The target was a bacterial protein annotated as a putative ATP-dependent zinc protease domain-containing protein.

Target sequence: MKILKQPPKTTIGWREWATLPELGIDLIKTKVDTGARTSALHAFALNPFTENGKNKIRFDIHPFQHNTDKVITCTADVIDIRWITDSGGHSEQRYVIKTPLTLAGITWPIEVTLTERDTMLFRMLLGRSAIRRRYIVDPARSFITKKGKV

Starting binder sequence: MPSREELERLVAEYRELALRMLREYVRNNPELGGDEEDVQDEVNLQLRVYLAGSLRGRERAYFDMFSREYARYHSPEDTDRLVELGERIAQ

In silico complex, binder last:
């Protein structure tokens, strides 16, 4: 009897280091947020613009990294502007970008909302759409995947 | 401009207050996660930004956003003092 084997899911901790390569972010601390469908990136100085008929946004991030204390300026395509209501009941309009995420050695595009609301300790939250089908989350562990750089 | 000795006092005072405020935040919001390692990392980052003396342009925008978010979770007295200390450190 043969059963088709599904690809194994990768185990990650409730917080991990990740890379956003197209944004030029080599290392960013992220937290799993199962209360949100869509991932969020803590960004500021949001400056939308149009280039060759495409909607784009320039924004700044201060990623948490041991070897840098500088603000990074990023540019990305805007794929949507959405009303987002978080698990605490707060609603705001957010720009939505689509950009590759590298986590646990796998790179794939995710949708990310940009928010100026500070989550206090994490610059990025991973929502359910970024986790499902690829990862199993161990809530008792942290940083069990290898960093891209140290 | 503060002397080296005054700057060291300002940094120590900022660290003490910021640690107390963020520890209270973590205690009061257990569902959001975060532990002492995250608190220490955040306070160290804030101090590195201020000590770089770069509260202009992009770093000023970060400081302004950060100060607004503290005001959402902490007493006005603590928030005002923390902002004052940060501004003096950045001088």
């Amino acid at each position: 009897m043969k059963i088709l084997k599904q690809p194994p899911k990768t185990t990650i901790g409730w917080r991990e280091w990740a890379t956003l390569p197209e944004l030029g972010i080599d290392l960013i601390k992220t937290k799993v947020d199962t209360g949100a469908r869509t991932s969020a990136l803590h960004a500021f100085a949001l400056n939308p613009f149009t280039e060759n008929g495409k909607n784009k946004i320039r924004f700044d991030i201060h990623p948490f990294q041991h070897n840098t204390d500088k603000v990074i300026t990023c540019t990305a395509d805007v794929i949507d502007i959405r009303w987002i209501t978080d698990s605490g009941g707060h609603s705001e309009q957010r720009y939505v970008i689509k950009t590759p995420l590298t986590l646990a050695g796998i790179t794939w595009p995710i949708e990310v909302t940009l928010t100026e609301r500070d989550t206090m300790l994490f610059r990025m939250l991973l929502g359910r759409s970024a986790i499902r089908r690829r990862y199993i989350v161990d809530p008792a562990r942290s940083f069990i995947t290898k960093k891209g750089k140290v | 401009m503060p002397s080296r000795e005054e700057l060291e006092r300002l940094v120590a005072e900022y660290r003490e207050l910021a640690l107390r405020m963020l520890r209270e935040y973590v205690r009061n919001n257990p569902e959001l996660g975060g532990d002492e390692e995250d608190v220490q990392d955040e306070v160290n980052l804030q101090l590195r930004v201020y000590l770089a003396g770069s509260l202009r342009g992009r770093e000023r925008a970060y400081f302004d956003m950060f100060s607004r978010e503290y005001a959402r979770y902490h007493s006005p007295e603590d928030t005002d003092r923390l902002v004052e200390l940060g501004e003096r450190i950045a001088q």

All structures were modelled and all effects on binding were computed from those models, not measured.

## Trial 1: D38->E/R68->N

The binder edits D38->E/R68->N were predicted to be damaging. They lengthened an acid in helix 2 and removed a positive charge from helix 3. Neither this variant nor the starting baseline could be placed reliably on the target, so contacts offered no explanation.

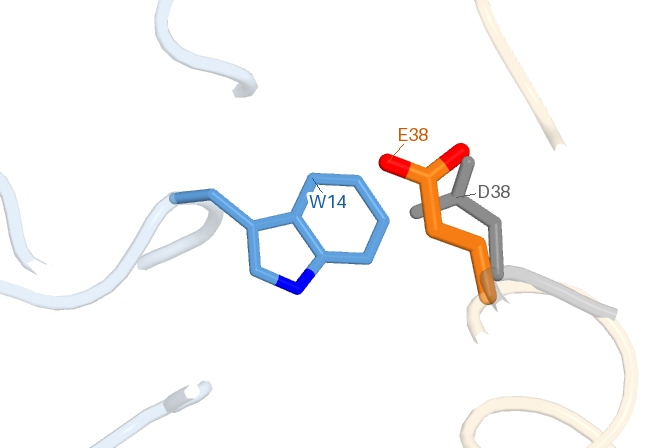
D38->E beside target W14, with the old binder laid onto the new pose; close-ups show old side chains in gray, new ones in orange and target residues in blue. In every panel, a dashed line is a polar contact in that particular model; the text goes by what most predictions agree on, which may be fewer bonds.

## Trial 2: V49->T

With V49->T, the binder was predicted to bind more weakly. The edit exchanged a methyl for a hydroxyl in helix 2, but the binding mode stayed too uncertain to suggest why that hurt.

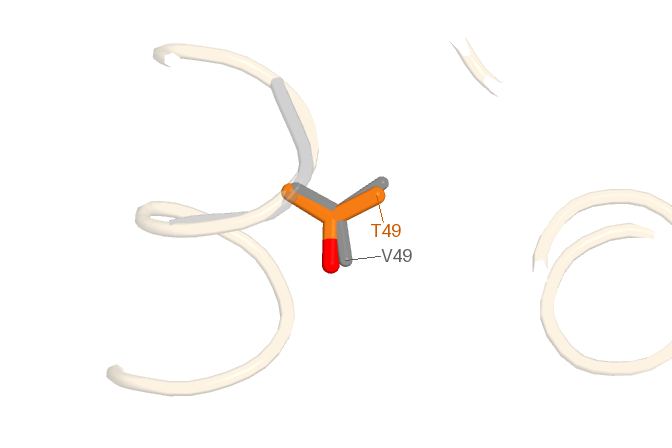
V49->T, with the old binder laid onto the new pose and no target residue near enough to draw.

## Trial 3: E42->F/R72->Q

Weaker binding was also predicted for E42->F/R72->Q. A helix 2 acid became aromatic and a helix 3 arginine became neutral, with no dependable interface in which to judge either edit.

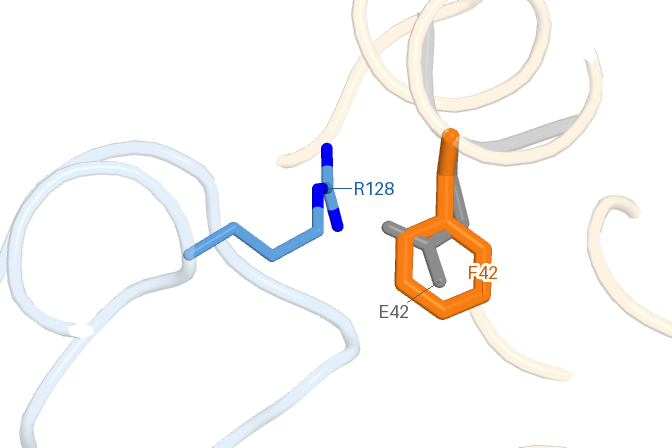
E42->F and target R128, with the old binder laid onto the new pose.

## Trial 4: M65->Y

M65->Y was predicted to be tolerated, leaving binding about unchanged. Replacing a flexible helix 3 methionine with an aromatic ring did not settle the binder's position, and the baseline was kept.

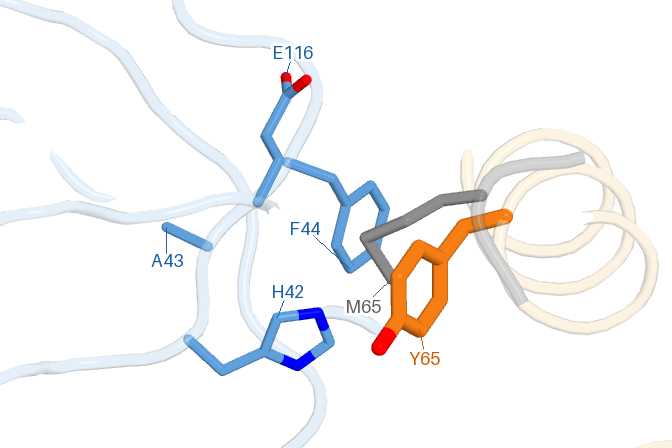
M65->Y with target H42, A43, F44 and E116.

## Trial 5: L45->S

The L45->S variant was predicted to bind more weakly. It traded a helix 2 leucine for a small polar residue, whose partners on the target could not be established.

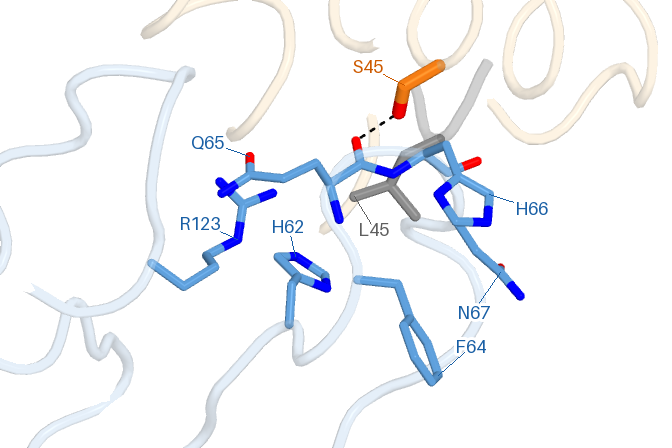
L45->S near target H62, F64, H66 and R123.

## Trial 6: R48->D/Y62->F

Together, R48->D/Y62->F were predicted to be damaging. One reversed a charge in helix 2 and the other removed a hydroxyl in helix 3. Docking remained uncertain, and their effects could not be separated.

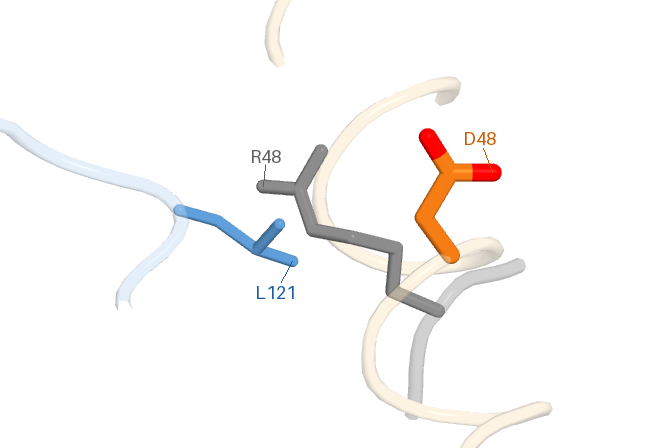
R48->D and target L121, with the old binder laid onto the new pose.

## Trial 7: L45->S/R72->E

L45->S/R72->E gave a binder predicted to bind more weakly. Pairing the helix 2 serine with a charge reversal in helix 3 produced no trustworthy contacts to interpret. The starting design was still the baseline.

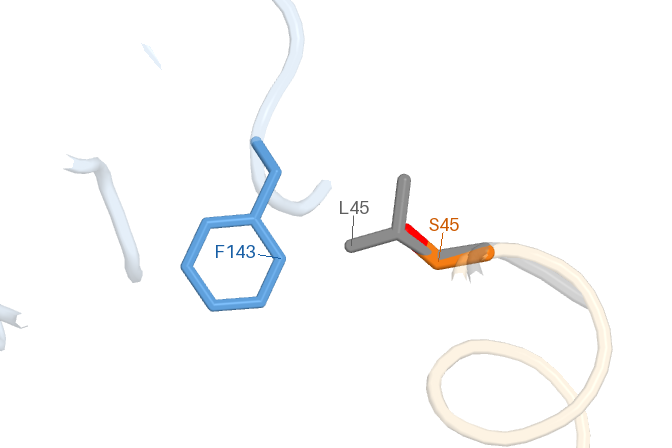
L45->S and target F143, with the old binder laid onto the new pose.

## Trial 8: P2->R/L32->A

The loop edits P2->R/L32->A were predicted to be advantageous, and both were carried forward. The binder now took up a credible position, with the backbone of its A32 hydrogen-bonded to target K31. Binder R2 had no persistent partner. The smaller side chain at 32 may have let its loop approach the target, though neither edit was tried alone.

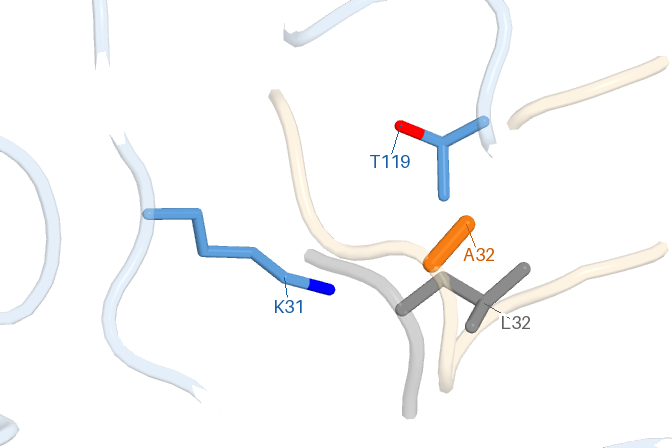
L32->A with target K31 and T119.

## Trial 9: V49->T/L55->V/E69->N/Y73->F

With V49->T/L55->V/E69->N/Y73->F, the binder was predicted to bind more tightly, and all four edits entered the baseline.

In helix 2, binder V49 had rested against target H62. T49 kept that contact and added hydrogen bonds to H62 and the backbone of target D69. In helix 3, binder E69 had only grazed target E116, R117, D118 and M120, whereas N69 hydrogen-bonded to the E116 backbone. A neutral amide plausibly suited this acidic stretch better than another acid.

Binder F73 lay against target M120 as the tyrosine had, and loop position 55 made no lasting contact before or after. Elsewhere, hydrogen bonds were lost from binder R58 to the target V71 backbone and from binder Y62 to target R123. The gain belonged to the set, so it did not show that V49->T, unfavorable in trial 2, had become helpful by itself.

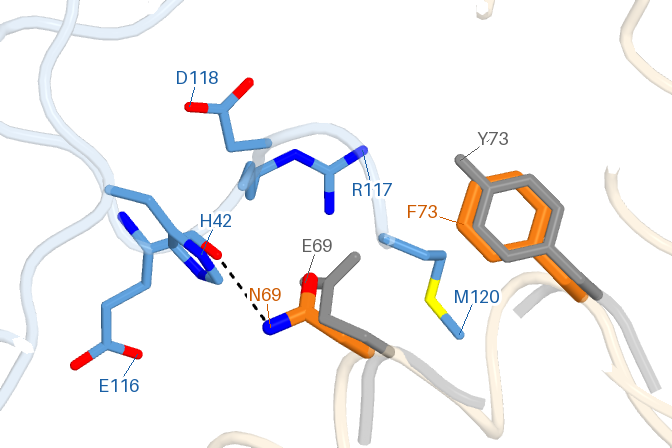
E69->N/Y73->F with target H42, E116, R117, D118 and M120.

## Trial 10: L45->S

On the new baseline, L45->S was predicted to be advantageous and was retained. Binder L45 had nestled against target H62, F64 and D69. The serine instead hydrogen-bonded to D69, while binder T49 lost its packing against H62. A hydroxyl was probably a better neighbor for the target's aspartate than a hydrocarbon. The contrast with trial 5 suggested that this benefit depended on the intervening edits, perhaps because they had settled the binding mode.

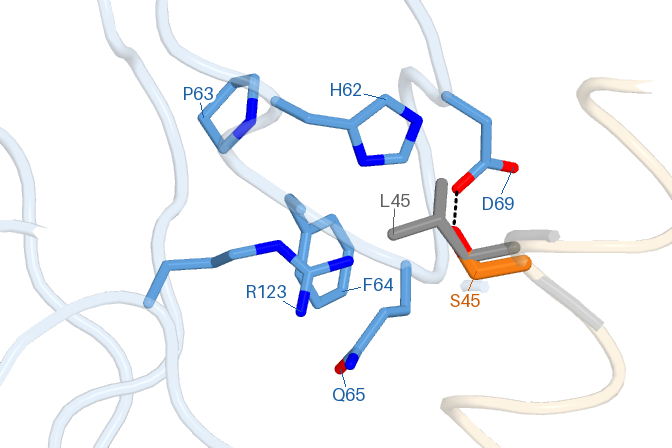
L45->S near target H62, F64, D69 and R123.

## Trial 11: E42->Y

E42->Y was predicted to be severely damaging. In helix 2, binder E42 had lain against target L121 and formed a salt bridge with target R123. With tyrosine there, the binder could no longer be positioned reliably. The ring offered nonpolar surface but no negative charge, which was the likely shortcoming.

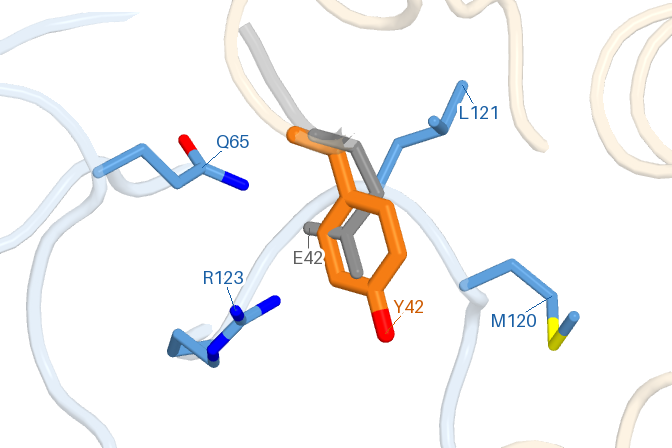
E42->Y near target M120, L121 and R123, with the variant laid onto the earlier design's pose.

## Trial 12: E42->R

The E42->R variant was predicted to bind far more weakly. It too lacked a well-defined binding mode. Arginine kept a long side chain that might have reached target L121, but put a positive charge where the acid had paired with target R123. Both replacements pointed to a need for the carboxylate, although their added bulk could also have mattered.

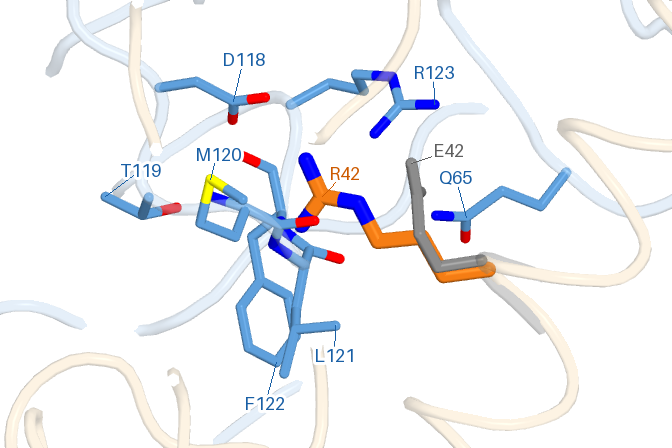
E42->R near target L121, F122 and R123, with the variant laid onto the earlier design's pose.

## Trial 13: D41->Y

Much weaker binding was predicted for D41->Y. Binder D41, also in helix 2, had made a salt bridge with target K29. The tyrosine variant had no dependable placement, presumably because a large neutral ring could not stand in for a compact acid beside the lysine.

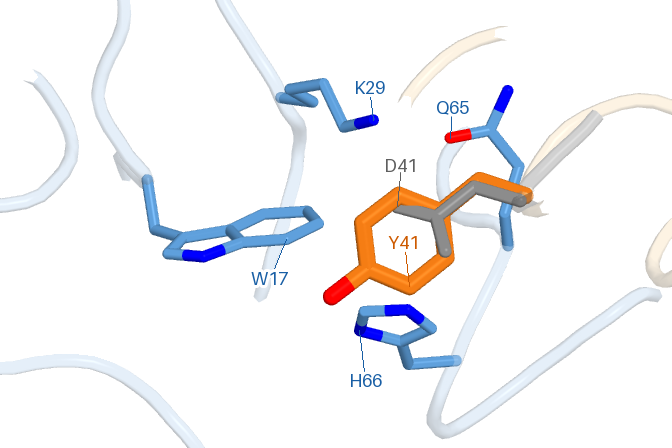
D41->Y near target W17 and K29, with the variant laid onto the earlier design's pose.

## Trial 14: E37->R

E37->R was predicted to be highly damaging. Binder E37 in helix 2 had paired with target R15, and reversing its charge left the docking uncertain. An attraction had probably become a repulsion, consistent with this helix needing acids to face the target's basic residues.

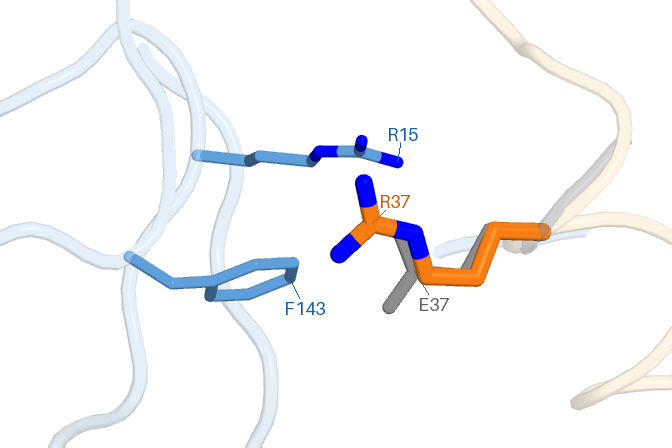
E37->R with target R15 and F143, the variant laid onto the earlier design's pose.

## Trial 15: R48->K/N69->K

With R48->K/N69->K, the binder was predicted to bind much more weakly. Binder R48 had formed a salt bridge with target D69, while binder N69 had touched target D118 and hydrogen-bonded to the backbones of E116 and D118. The variant's interface could not be modelled with confidence.

Lysine preserved the charge at 48 but lacked arginine's broad hydrogen-bonding group, and at 69 it may have been too long to replace the amide. Either edit could have been responsible, and neither was kept.

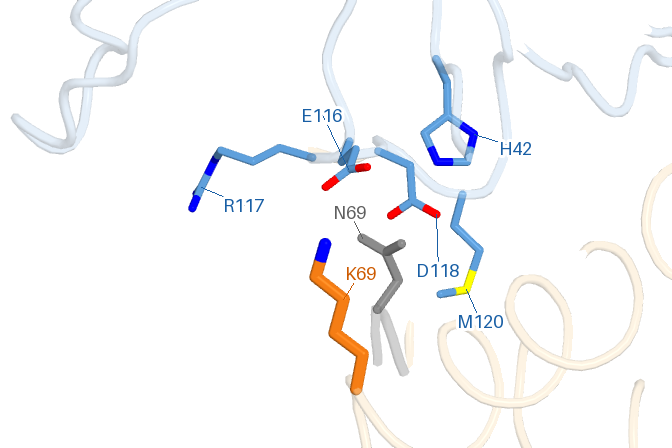
N69->K with target H42, E116, R117, D118 and M120.

## Trial 16: M65->Y

This time M65->Y gave a binder predicted to bind more tightly, and the edit was kept. In helix 3, binder M65 had contacted target H42 and F44. The tyrosine gave up H42, stayed against F44, reached E116 and D118, and hydrogen-bonded to D118. Its ring and hydroxyl appeared to suit a site with both aromatic and acidic neighbors, an opportunity perhaps unavailable to the unsettled binder of trial 4.

Elsewhere, binder T49 regained its packing against target H62 and binder S54 met target K70, while binder V39 lost contact with target L121.

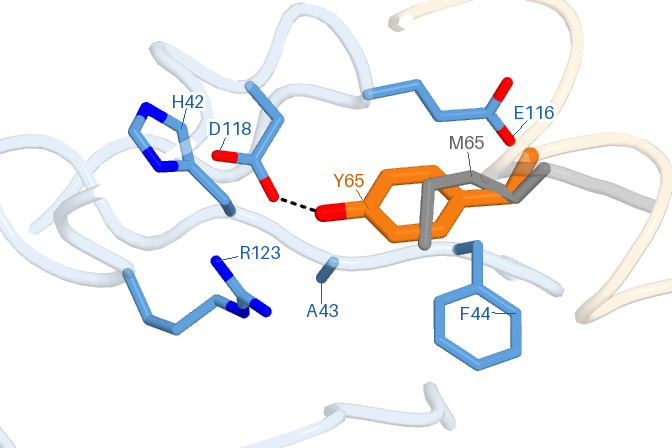
M65->Y near target H42, F44, E116 and D118.

## The resulting design

The trial 16 design was the best overall, carrying P2->R/L32->A/L45->S/V49->T/L55->V/M65->Y/E69->N/Y73->F. It was predicted to bind far more tightly than the start, through a confidently modelled interface.

Final binder sequence: MRSREELERLVAEYRELALRMLREYVRNNPEAGGDEEDVQDEVNSQLRTYLAGSVRGRERAYFDYFSRNYARFHSPEDTDRLVELGERIAQ

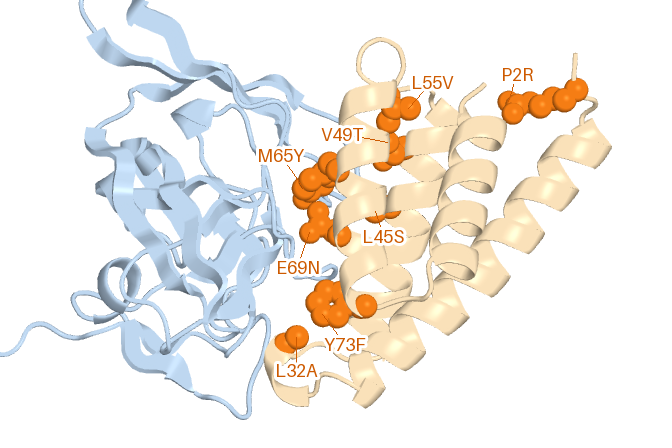
The final complex, with the target in pale blue, the binder in pale orange and side chains that differ from the start as orange spheres.

## What the target wanted

The predictions favored acids facing the target's basic residues: binder D35, E37 and D38 at target R15, binder D38 and D41 at target K29, and binder E42 at target R123. Further along helix 2, they favored small hydroxyl side chains, with binder S45 bonding to target D69 and binder T49 to target H62. Binder R48 and R68 supplied positive charges for target D69 and E116, respectively.

Near the target's E116 to D118 stretch, the predictions favored hydrogen-bond donors, namely tyrosine at binder 65 and asparagine at binder 69. Nonpolar and aromatic side chains covered the hydrophobic patches: binder L22, Y25, Y70 and F73 at target M120, and binder A61, Y62 and Y65 at target F44. Most of these packing roles were seen in the model without being tested individually.

The clearest things to avoid were aromatic or basic replacements for the tested acids at binder 37, 41 and 42, and lysines at 48 and 69 together. Edits that offered no predicted gain before the binder had a defined position were worth revisiting once it had one.